# A nanobody against a DUF3850 domain: reading the interface

The target is a DUF3850 domain-containing protein from the Alteromonas/Salinimonas group, and the sequence used may be just one domain of it. The site combines an exposed strand, neighboring loops and a helical face. The binder is a 118-residue nanobody, numbered sequentially rather than by an antibody scheme. All structures and binding outcomes here come from a prediction model, not from measurement.

Target: MKIQIVLTDGAIRNSYINLRGHLDKFADRFIGAADMTRKGQYLKLDVGSGVSFETDVCGKHQRFRNRSVLKVLNDRFNFVAGDVLVIEQLTEGNWKVSIA

Starting nanobody: QVQLQESGGGLVQPGGSLRLSCAASGSTFRLDIMGWYRQVPGKERELVATIDDDGIRGFADSARGRFTISRGNAKNTVYLQMNNLKPEDTAVYYCWSWSPRRGRTRTWGQGTQVTVSS

Structure prediction before any mutation:
Amino acid sequence: MKIQIVLTDGAIRNSYINLRGHLDKFADRFIGAADMTRKGQYLKLDVGSGVSFETDVCGKHQRFRNRSVLKVLNDRFNFVAGDVLVIEQLTEGNWKVSIA
Amino acid sequence: QVQLQESGGGLVQPGGSLRLSCAASGSTFRLDIMGWYRQVPGKERELVATIDDDGIRGFADSARGRFTISRGNAKNTVYLQMNNLKPEDTAVYYCWSWSPRRGRTRTWGQGTQVTVSS
């Protein structure tokens, strides 16, 4: 399963990956509430170069909760609005993020 | 002006442990994301671990399961607990921080040496 996310200036500046329209692609156990006391189960995002991140999905804001993911990617790739991330499911709890 | 000061480096035998600390200081500021990079002389810096403002972590594969990153209660100090150290972990370890409110500006510490040798 693959998800394509078009980055906006706001997402790049604030370091989040917007999953609006894609929440149904994640098993319910990975989707948590807005506050940290009801986080979902963590999935693993592999971003290449031997680096991976833990995160759940915030159901209210429809984003990966871990904001370090896009920051580290942006340091590598220097994104601009319109750039596309590809998020691919490798296993039930392991996903890969790459650039289209 | 934000300053980061690392401490806790040193010489340790293989299999040993060290705890690195990074204290942020200066006038008023908030740091949202912090982490650790390391550098072997002659090589580029590589990510070791990250921790975001919610305490959610990322790791290099070489560190996963052996290293733990955490924040102090005031959130201006970050710790890297390094267990089961190996000779390949020998490097200068740099604390790093970033806030989205300041654009792409990153703050680096001066580094602390970790040496793992028998």

At the outset, the binder's CDR2 pairs backbone to backbone with target Ser52 and Glu54, and sets its Ile56 among target Met36, Tyr42, Arg65 and Asn66. CDR1 and CDR3 rest on the helix bearing target Lys71 and Asp75. Each candidate alters the running best, initially this starting nanobody, and is compared with it.

## The loops around target Arg67

The first candidate combines p.Asp32Asn in CDR1 with p.Trp98Tyr in CDR3, and is expected to be a much weaker binder. Binder position 32 only grazes target Arg67 either way. Binder Trp98 lies against target Ser15 and Lys71, whereas the smaller tyrosine reaches only Lys71, and binder Ile56 also loses target Tyr42. Reduced aromatic coverage is a plausible cause, though the lost charge could contribute.

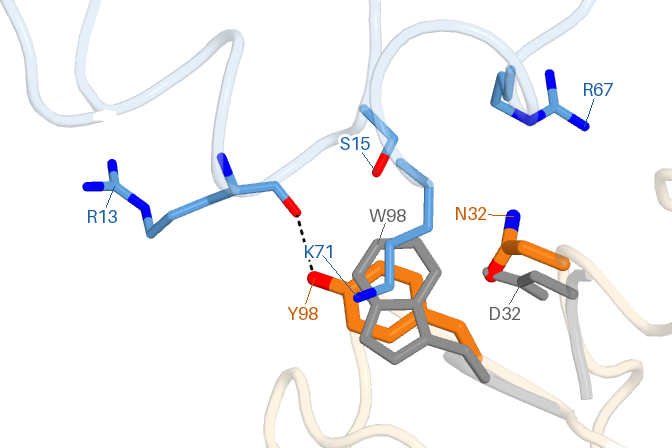
Binder p.Trp98Tyr and p.Asp32Asn, with old side chains gray, new ones orange, and target Arg13, Ser15, Arg67 and Lys71 blue. Only one of the repeated predictions is pictured each time, with dashes for its possible hydrogen bonds; the text counts only contacts that most of the models share.

With p.Asp52Ala in CDR2 and p.Arg104Ser in CDR3, the nanobody is far less likely to bind, by the model. Binder Asp52 hydrogen-bonds to the backbone of target Arg67, and binder Arg104 to target Asn78; neither short replacement holds a contact. A new salt bridge from binder Asp54 to target Lys39 evidently does not compensate.

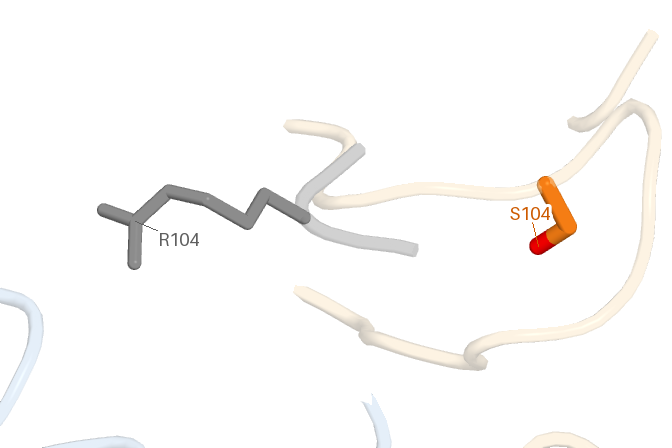
Binder p.Arg104Ser, with the old binder overlaid on the new pose and no target residue near enough to draw.

Introducing p.Gly58Arg in CDR2 is computed to be strongly unfavorable. The glycine just brushes target Ser52, Phe53 and Asn66, and with arginine the model cannot place the nanobody confidently. Most likely a long side chain has no room where the two backbones run so close.

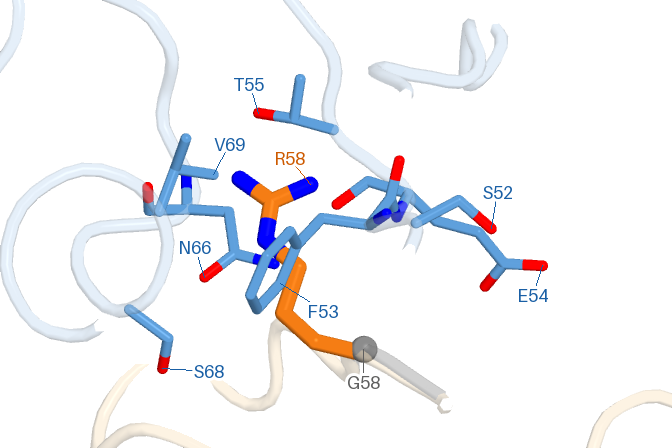
Binder p.Gly58Arg overlaid on the earlier pose, near target Ser52, Phe53, Glu54 and Asn66.

## The CDR2 strand and the CDR3 flank

Pairing p.Ile56Val with p.Arg104Gly gives what is expected to be a weaker binder. Valine, a carbon shorter, loses target Met36 while picking up Glu54. Glycine gives up the hydrogen bond to target Asn78, and binder Arg106 stops packing against target Asp75. Either substitution could be responsible, and the starting nanobody remains the running best.

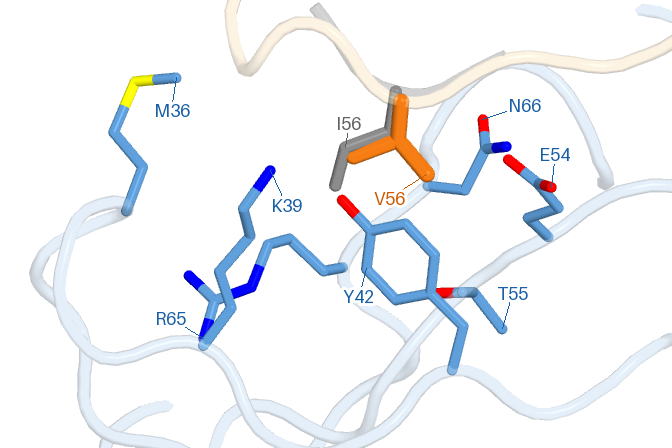
Binder p.Ile56Val amid target Met36, Tyr42, Glu54, Arg65 and Asn66.

The combination of p.Arg57Thr in CDR2 and p.Arg106Asp in CDR3 is computed to be favorable, and becomes the running best. Binder position 57 bonds to target Glu54 and Asn66 through its backbone, which threonine preserves. At binder position 106, a salt bridge to target Asp75 is traded for one to Lys71, leaving the new aspartate near Asp75's like charge. Removing arginines may suit this lysine- and arginine-rich site, but the two effects cannot be separated.

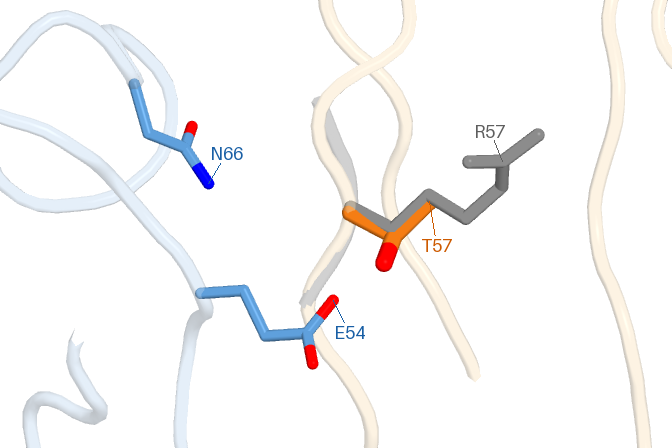
Binder p.Arg57Thr beside target Glu54 and Asn66.

On that background, p.Ile56Leu is expected to make a stronger binder and is carried forward too. Leucine retains target Tyr42, Arg65 and Asn66, and exchanges Met36 and Glu54 for Lys39 and Thr55. Elsewhere, binder Asp32 settles against target Arg67 while binder Thr50 eases off Phe53. Since the two side chains are isomers, shape is the likely explanation: leucine branches one carbon farther from the backbone.

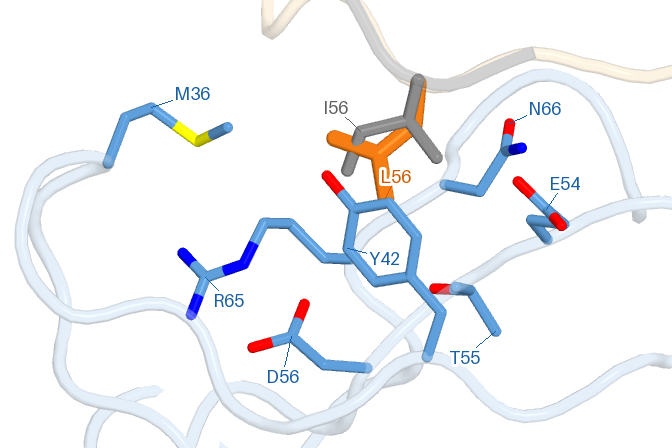
Binder p.Ile56Leu among target Met36, Tyr42, Glu54, Thr55, Arg65 and Asn66.

## The charged rim and the paired backbone

A candidate carrying p.Asp32Leu and p.Asp106Pro is about as likely to bind, by the model, so the running best stays. Leucine still leans on target Arg67 but cannot form the aspartate's salt bridge, and proline gives up the one to Lys71. Binder Arg104 meanwhile gains hydrogen bonds to target Lys71 and Asn78. These ion pairs appear replaceable, as exposed ones often are.

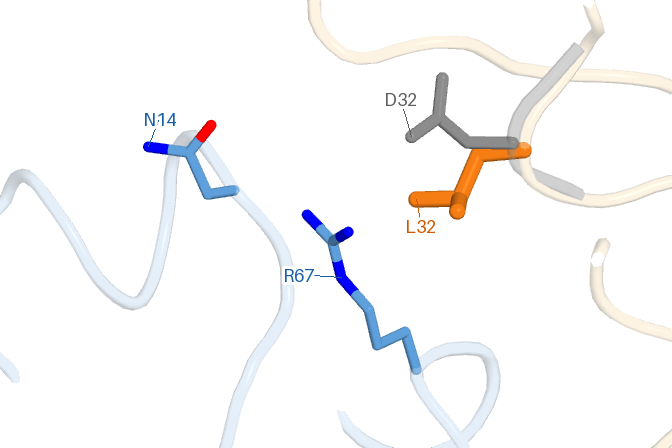
Binder p.Asp32Leu near target Asn14 and Arg67.

In CDR2, p.Phe59Tyr is computed to be neutral and is not kept. Both residues pair with target Ser52 through the main chain, and the added hydroxyl finds no partner on the target.

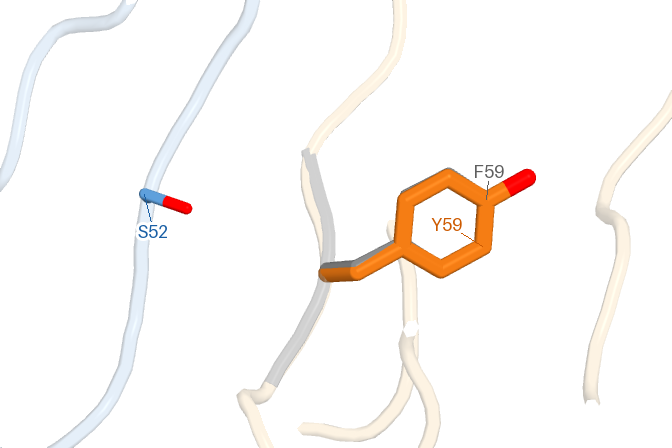
Binder p.Phe59Tyr next to target Ser52.

Together, p.Asp52Tyr and p.Leu56Phe are expected to give a far weaker binder. Tyrosine lies against target Arg65, Asn66 and Arg67 but forfeits the aspartate's hydrogen bond to the Arg67 backbone, and binder Asp32 loses Arg67 as well. Phenylalanine keeps leucine's partners and adds target Met36. The lost polar anchor is the likelier culprit, although this pair alone cannot establish that.

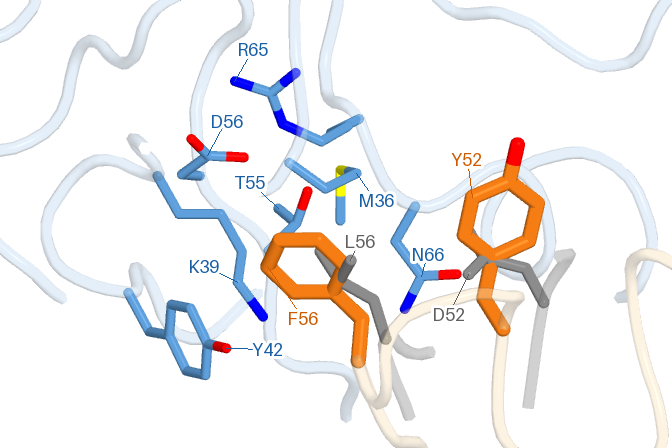
Binder p.Leu56Phe and p.Asp52Tyr with target Met36, Lys39, Tyr42, Arg65 and Asn66.

## The helical face and the pocket at target Tyr42

By the model, p.Asp106Ser leaves the likelihood of binding essentially unchanged, and the aspartate stays. Serine hydrogen-bonds to target Lys71, while binder Arg104 adds bonds to target Lys71, Asn74 and Asn78. Losing the salt bridge may be offset by relieving the repulsion from target Asp75.

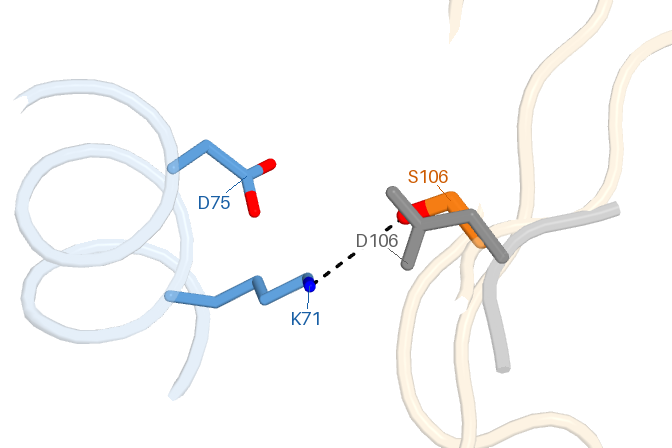
Binder p.Asp106Ser facing target Lys71 and Asp75.

Combining p.Ile33Ala in CDR1 with p.Leu56Ile is computed to be highly unfavorable. Binder Ile33 covers target Ser68 and Lys71, whereas alanine scarcely reaches Ser68. Isoleucine at binder position 56 lets go of target Lys39 and Thr55, and binder Asp32 and Leu47 lose target Arg67 and Val51 respectively, despite some new contacts elsewhere. The reversion undoes an earlier gain, and thinner packing on the helix probably adds to the cost.

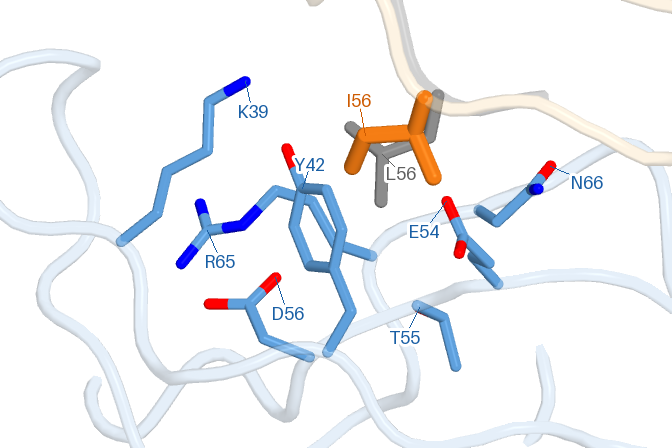
Binder p.Leu56Ile beside target Lys39, Tyr42, Glu54, Thr55, Arg65 and Asn66.

With p.Trp96Phe in CDR3, the nanobody is expected to be an equally strong binder, and the running best is unchanged. The smaller ring only skims target Lys71, which tryptophan rests on, while binder Thr50 regains target Phe53. Full coverage from this position seems optional.

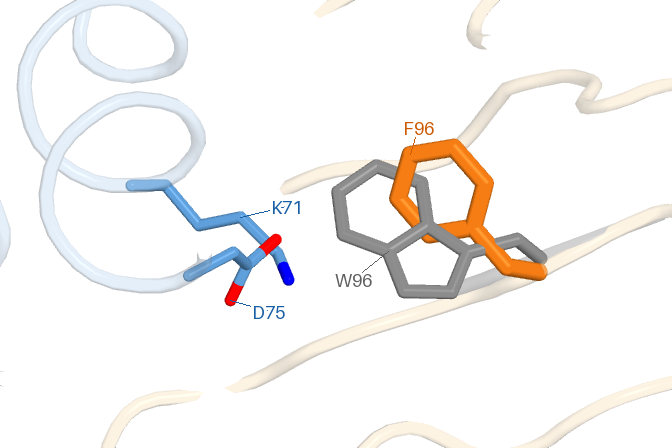
Binder p.Trp96Phe near target Lys71 and Asp75.

The substitution p.Asp106Asn is computed to make no real difference and is set aside. The amide can both accept and donate hydrogen bonds, and engages target Lys71 and Asp75 together. As with serine, a neutral polar group appears to serve as well as a charge here.

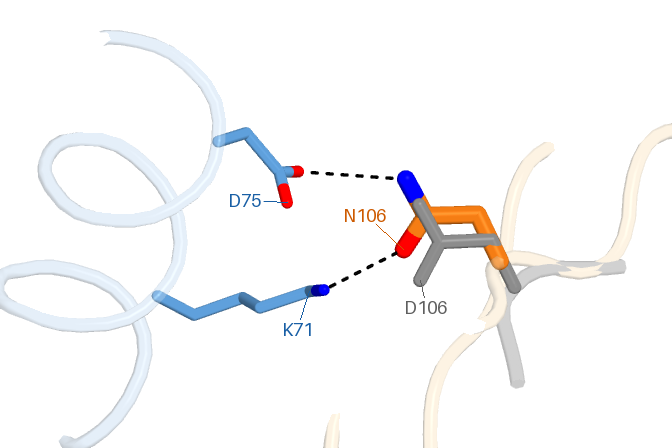
Binder p.Asp106Asn with target Lys71 and Asp75.

## CDR2 side chains and the helix edge

Bringing together p.Leu56Asn and p.Thr57Arg leaves the nanobody neither more nor less likely to bind, by the model, and neither is retained. Asparagine branches where leucine does, and replaces packing on target Lys39 and Tyr42 with hydrogen bonds to them. Arginine keeps the backbone bonds to target Glu54 and Asn66, and binder Arg64 gains a salt bridge to Glu54. The pocket apparently accepts a polar occupant of the right shape.

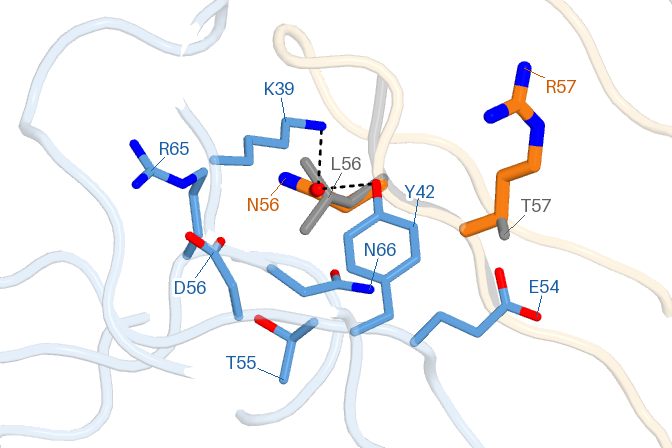
Binder p.Leu56Asn and p.Thr57Arg with target Lys39, Tyr42, Glu54 and Asn66.

The pair p.Asp54Met and p.Thr57Leu is computed to be neutral, leaving the running best in place. Methionine extends the aspartate's contact with target Met36 to include Arg65. Leucine makes the same backbone bonds as threonine, again suggesting that binder position 57 works mainly through its main chain.

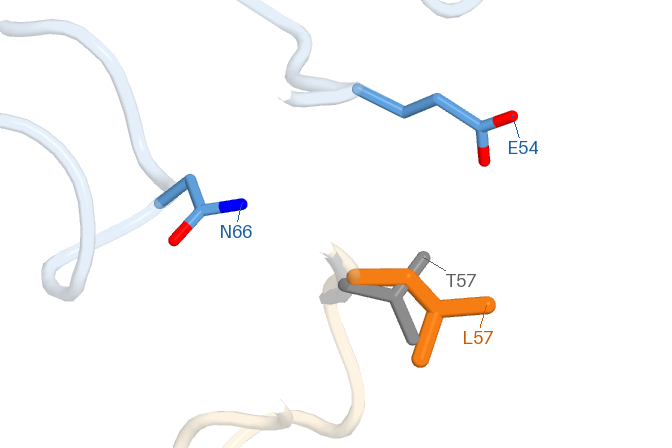
Binder p.Thr57Leu alongside target Glu54 and Asn66.

Alone, p.Leu56Phe is expected to yield a binder of similar strength, so leucine stays. The ring adds target Met36 and Asp56 to leucine's contacts without apparent benefit. Because it is tolerated, the large predicted loss when it accompanied p.Asp52Tyr points to the tyrosine, or to crowding between the two rings.

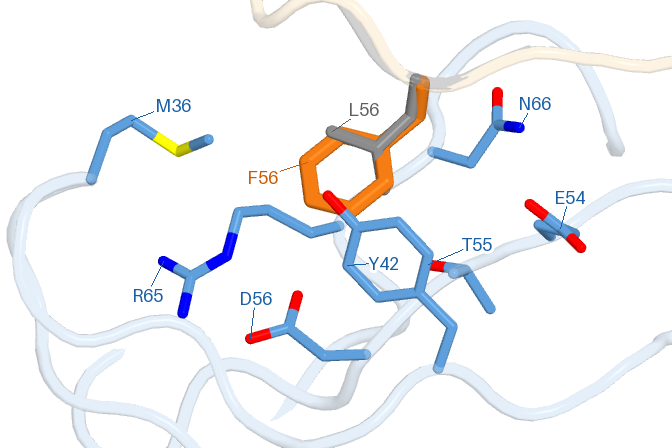
Binder p.Leu56Phe among target Met36, Tyr42, Thr55, Asp56, Arg65 and Asn66.

A candidate with p.Asp32Gly and p.Asp106Tyr is less likely to bind, by the model, and is dropped. Glycine abandons target Arg67 entirely. Tyrosine lies on target Lys71 and hydrogen-bonds to Asp75, while binder Trp96 loses Lys71. Both positions have tolerated losing their charge, so a more flexible CDR1 or a bulky ring displacing the tryptophan may be the trouble.

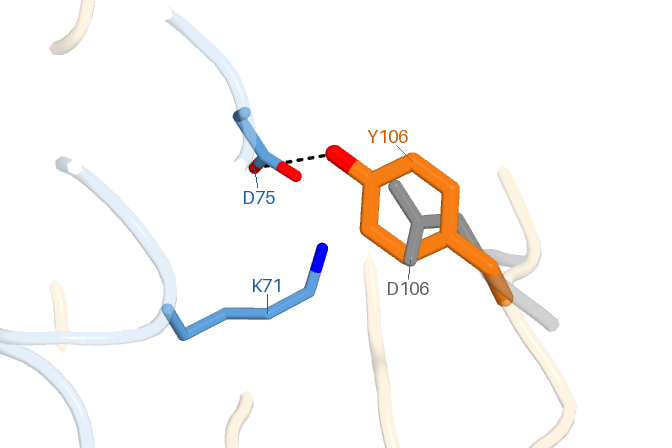
Binder p.Asp106Tyr against target Lys71 and Asp75.

In CDR2, p.Thr50Val is computed to be neither favorable nor unfavorable, and is not adopted. Swapping a hydroxyl for a methyl firms up glancing contacts with target Phe53 and Ser68, but binder Asp32 packs less against target Arg67. The small changes may cancel.

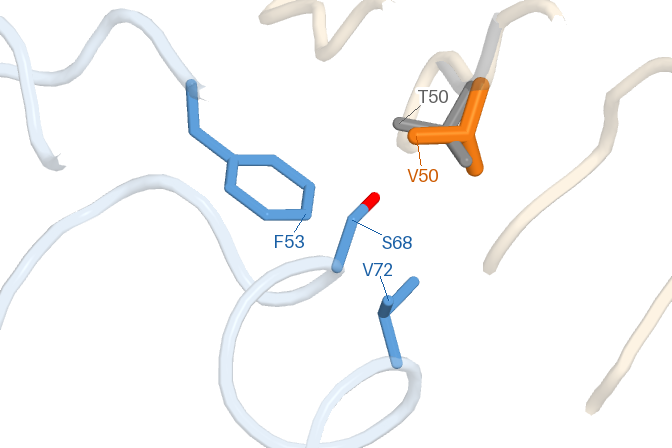
Binder p.Thr50Val near target Phe53, Ser68 and Val72.

## The interface as a whole

The best design overall carries p.Ile56Leu, p.Arg57Thr and p.Arg106Asp. It is expected to be a much stronger binder than the starting nanobody, and its interface is modelled with confidence.

Final nanobody: QVQLQESGGGLVQPGGSLRLSCAASGSTFRLDIMGWYRQVPGKERELVATIDDDGLTGFADSARGRFTISRGNAKNTVYLQMNNLKPEDTAVYYCWSWSPRRGRTDTWGQGTQVTVSS

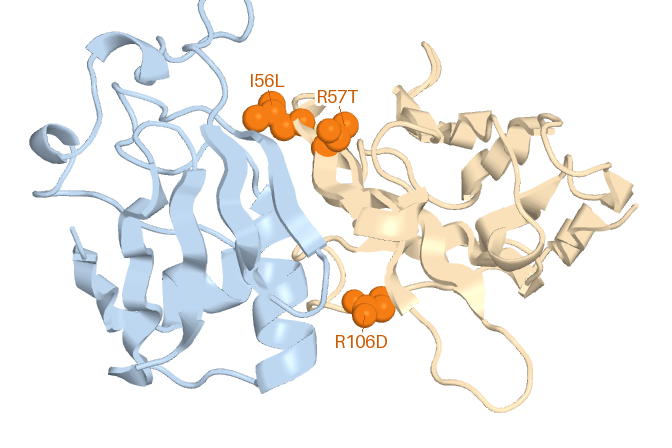
The final complex, with the target pale blue, the binder pale orange, and side chains differing from the start as orange spheres.

The predictions favor a binder that pairs its backbone with the target strand through positions 57, 59 and 61. Side chains can vary at 57 and 59, but binder Gly58 is best left alone, since arginine there costs the pose. Binder Asp52 is favored for its bond to the target Arg67 backbone; both candidates replacing it, each with a second substitution, are predicted to bind far more weakly.

At binder position 56, the predictions favor reaching target Lys39 and Tyr42 with a side chain that branches away from the backbone. Leucine does this, as do phenylalanine and, tested in a pair, asparagine. Isoleucine and probably valine are shapes to avoid.

On the helical face, the predictions favor keeping binder Ile33 and Trp98 over target Lys71, though neither is tested alone. Binder position 106 does equally well with aspartate, serine or asparagine, while arginine or tyrosine there, and glycine at 32, are doubtful choices. Extra contacts at the rim bring little predicted gain; the model favors an intact strand pairing, a well-fitted pocket and a covered helix.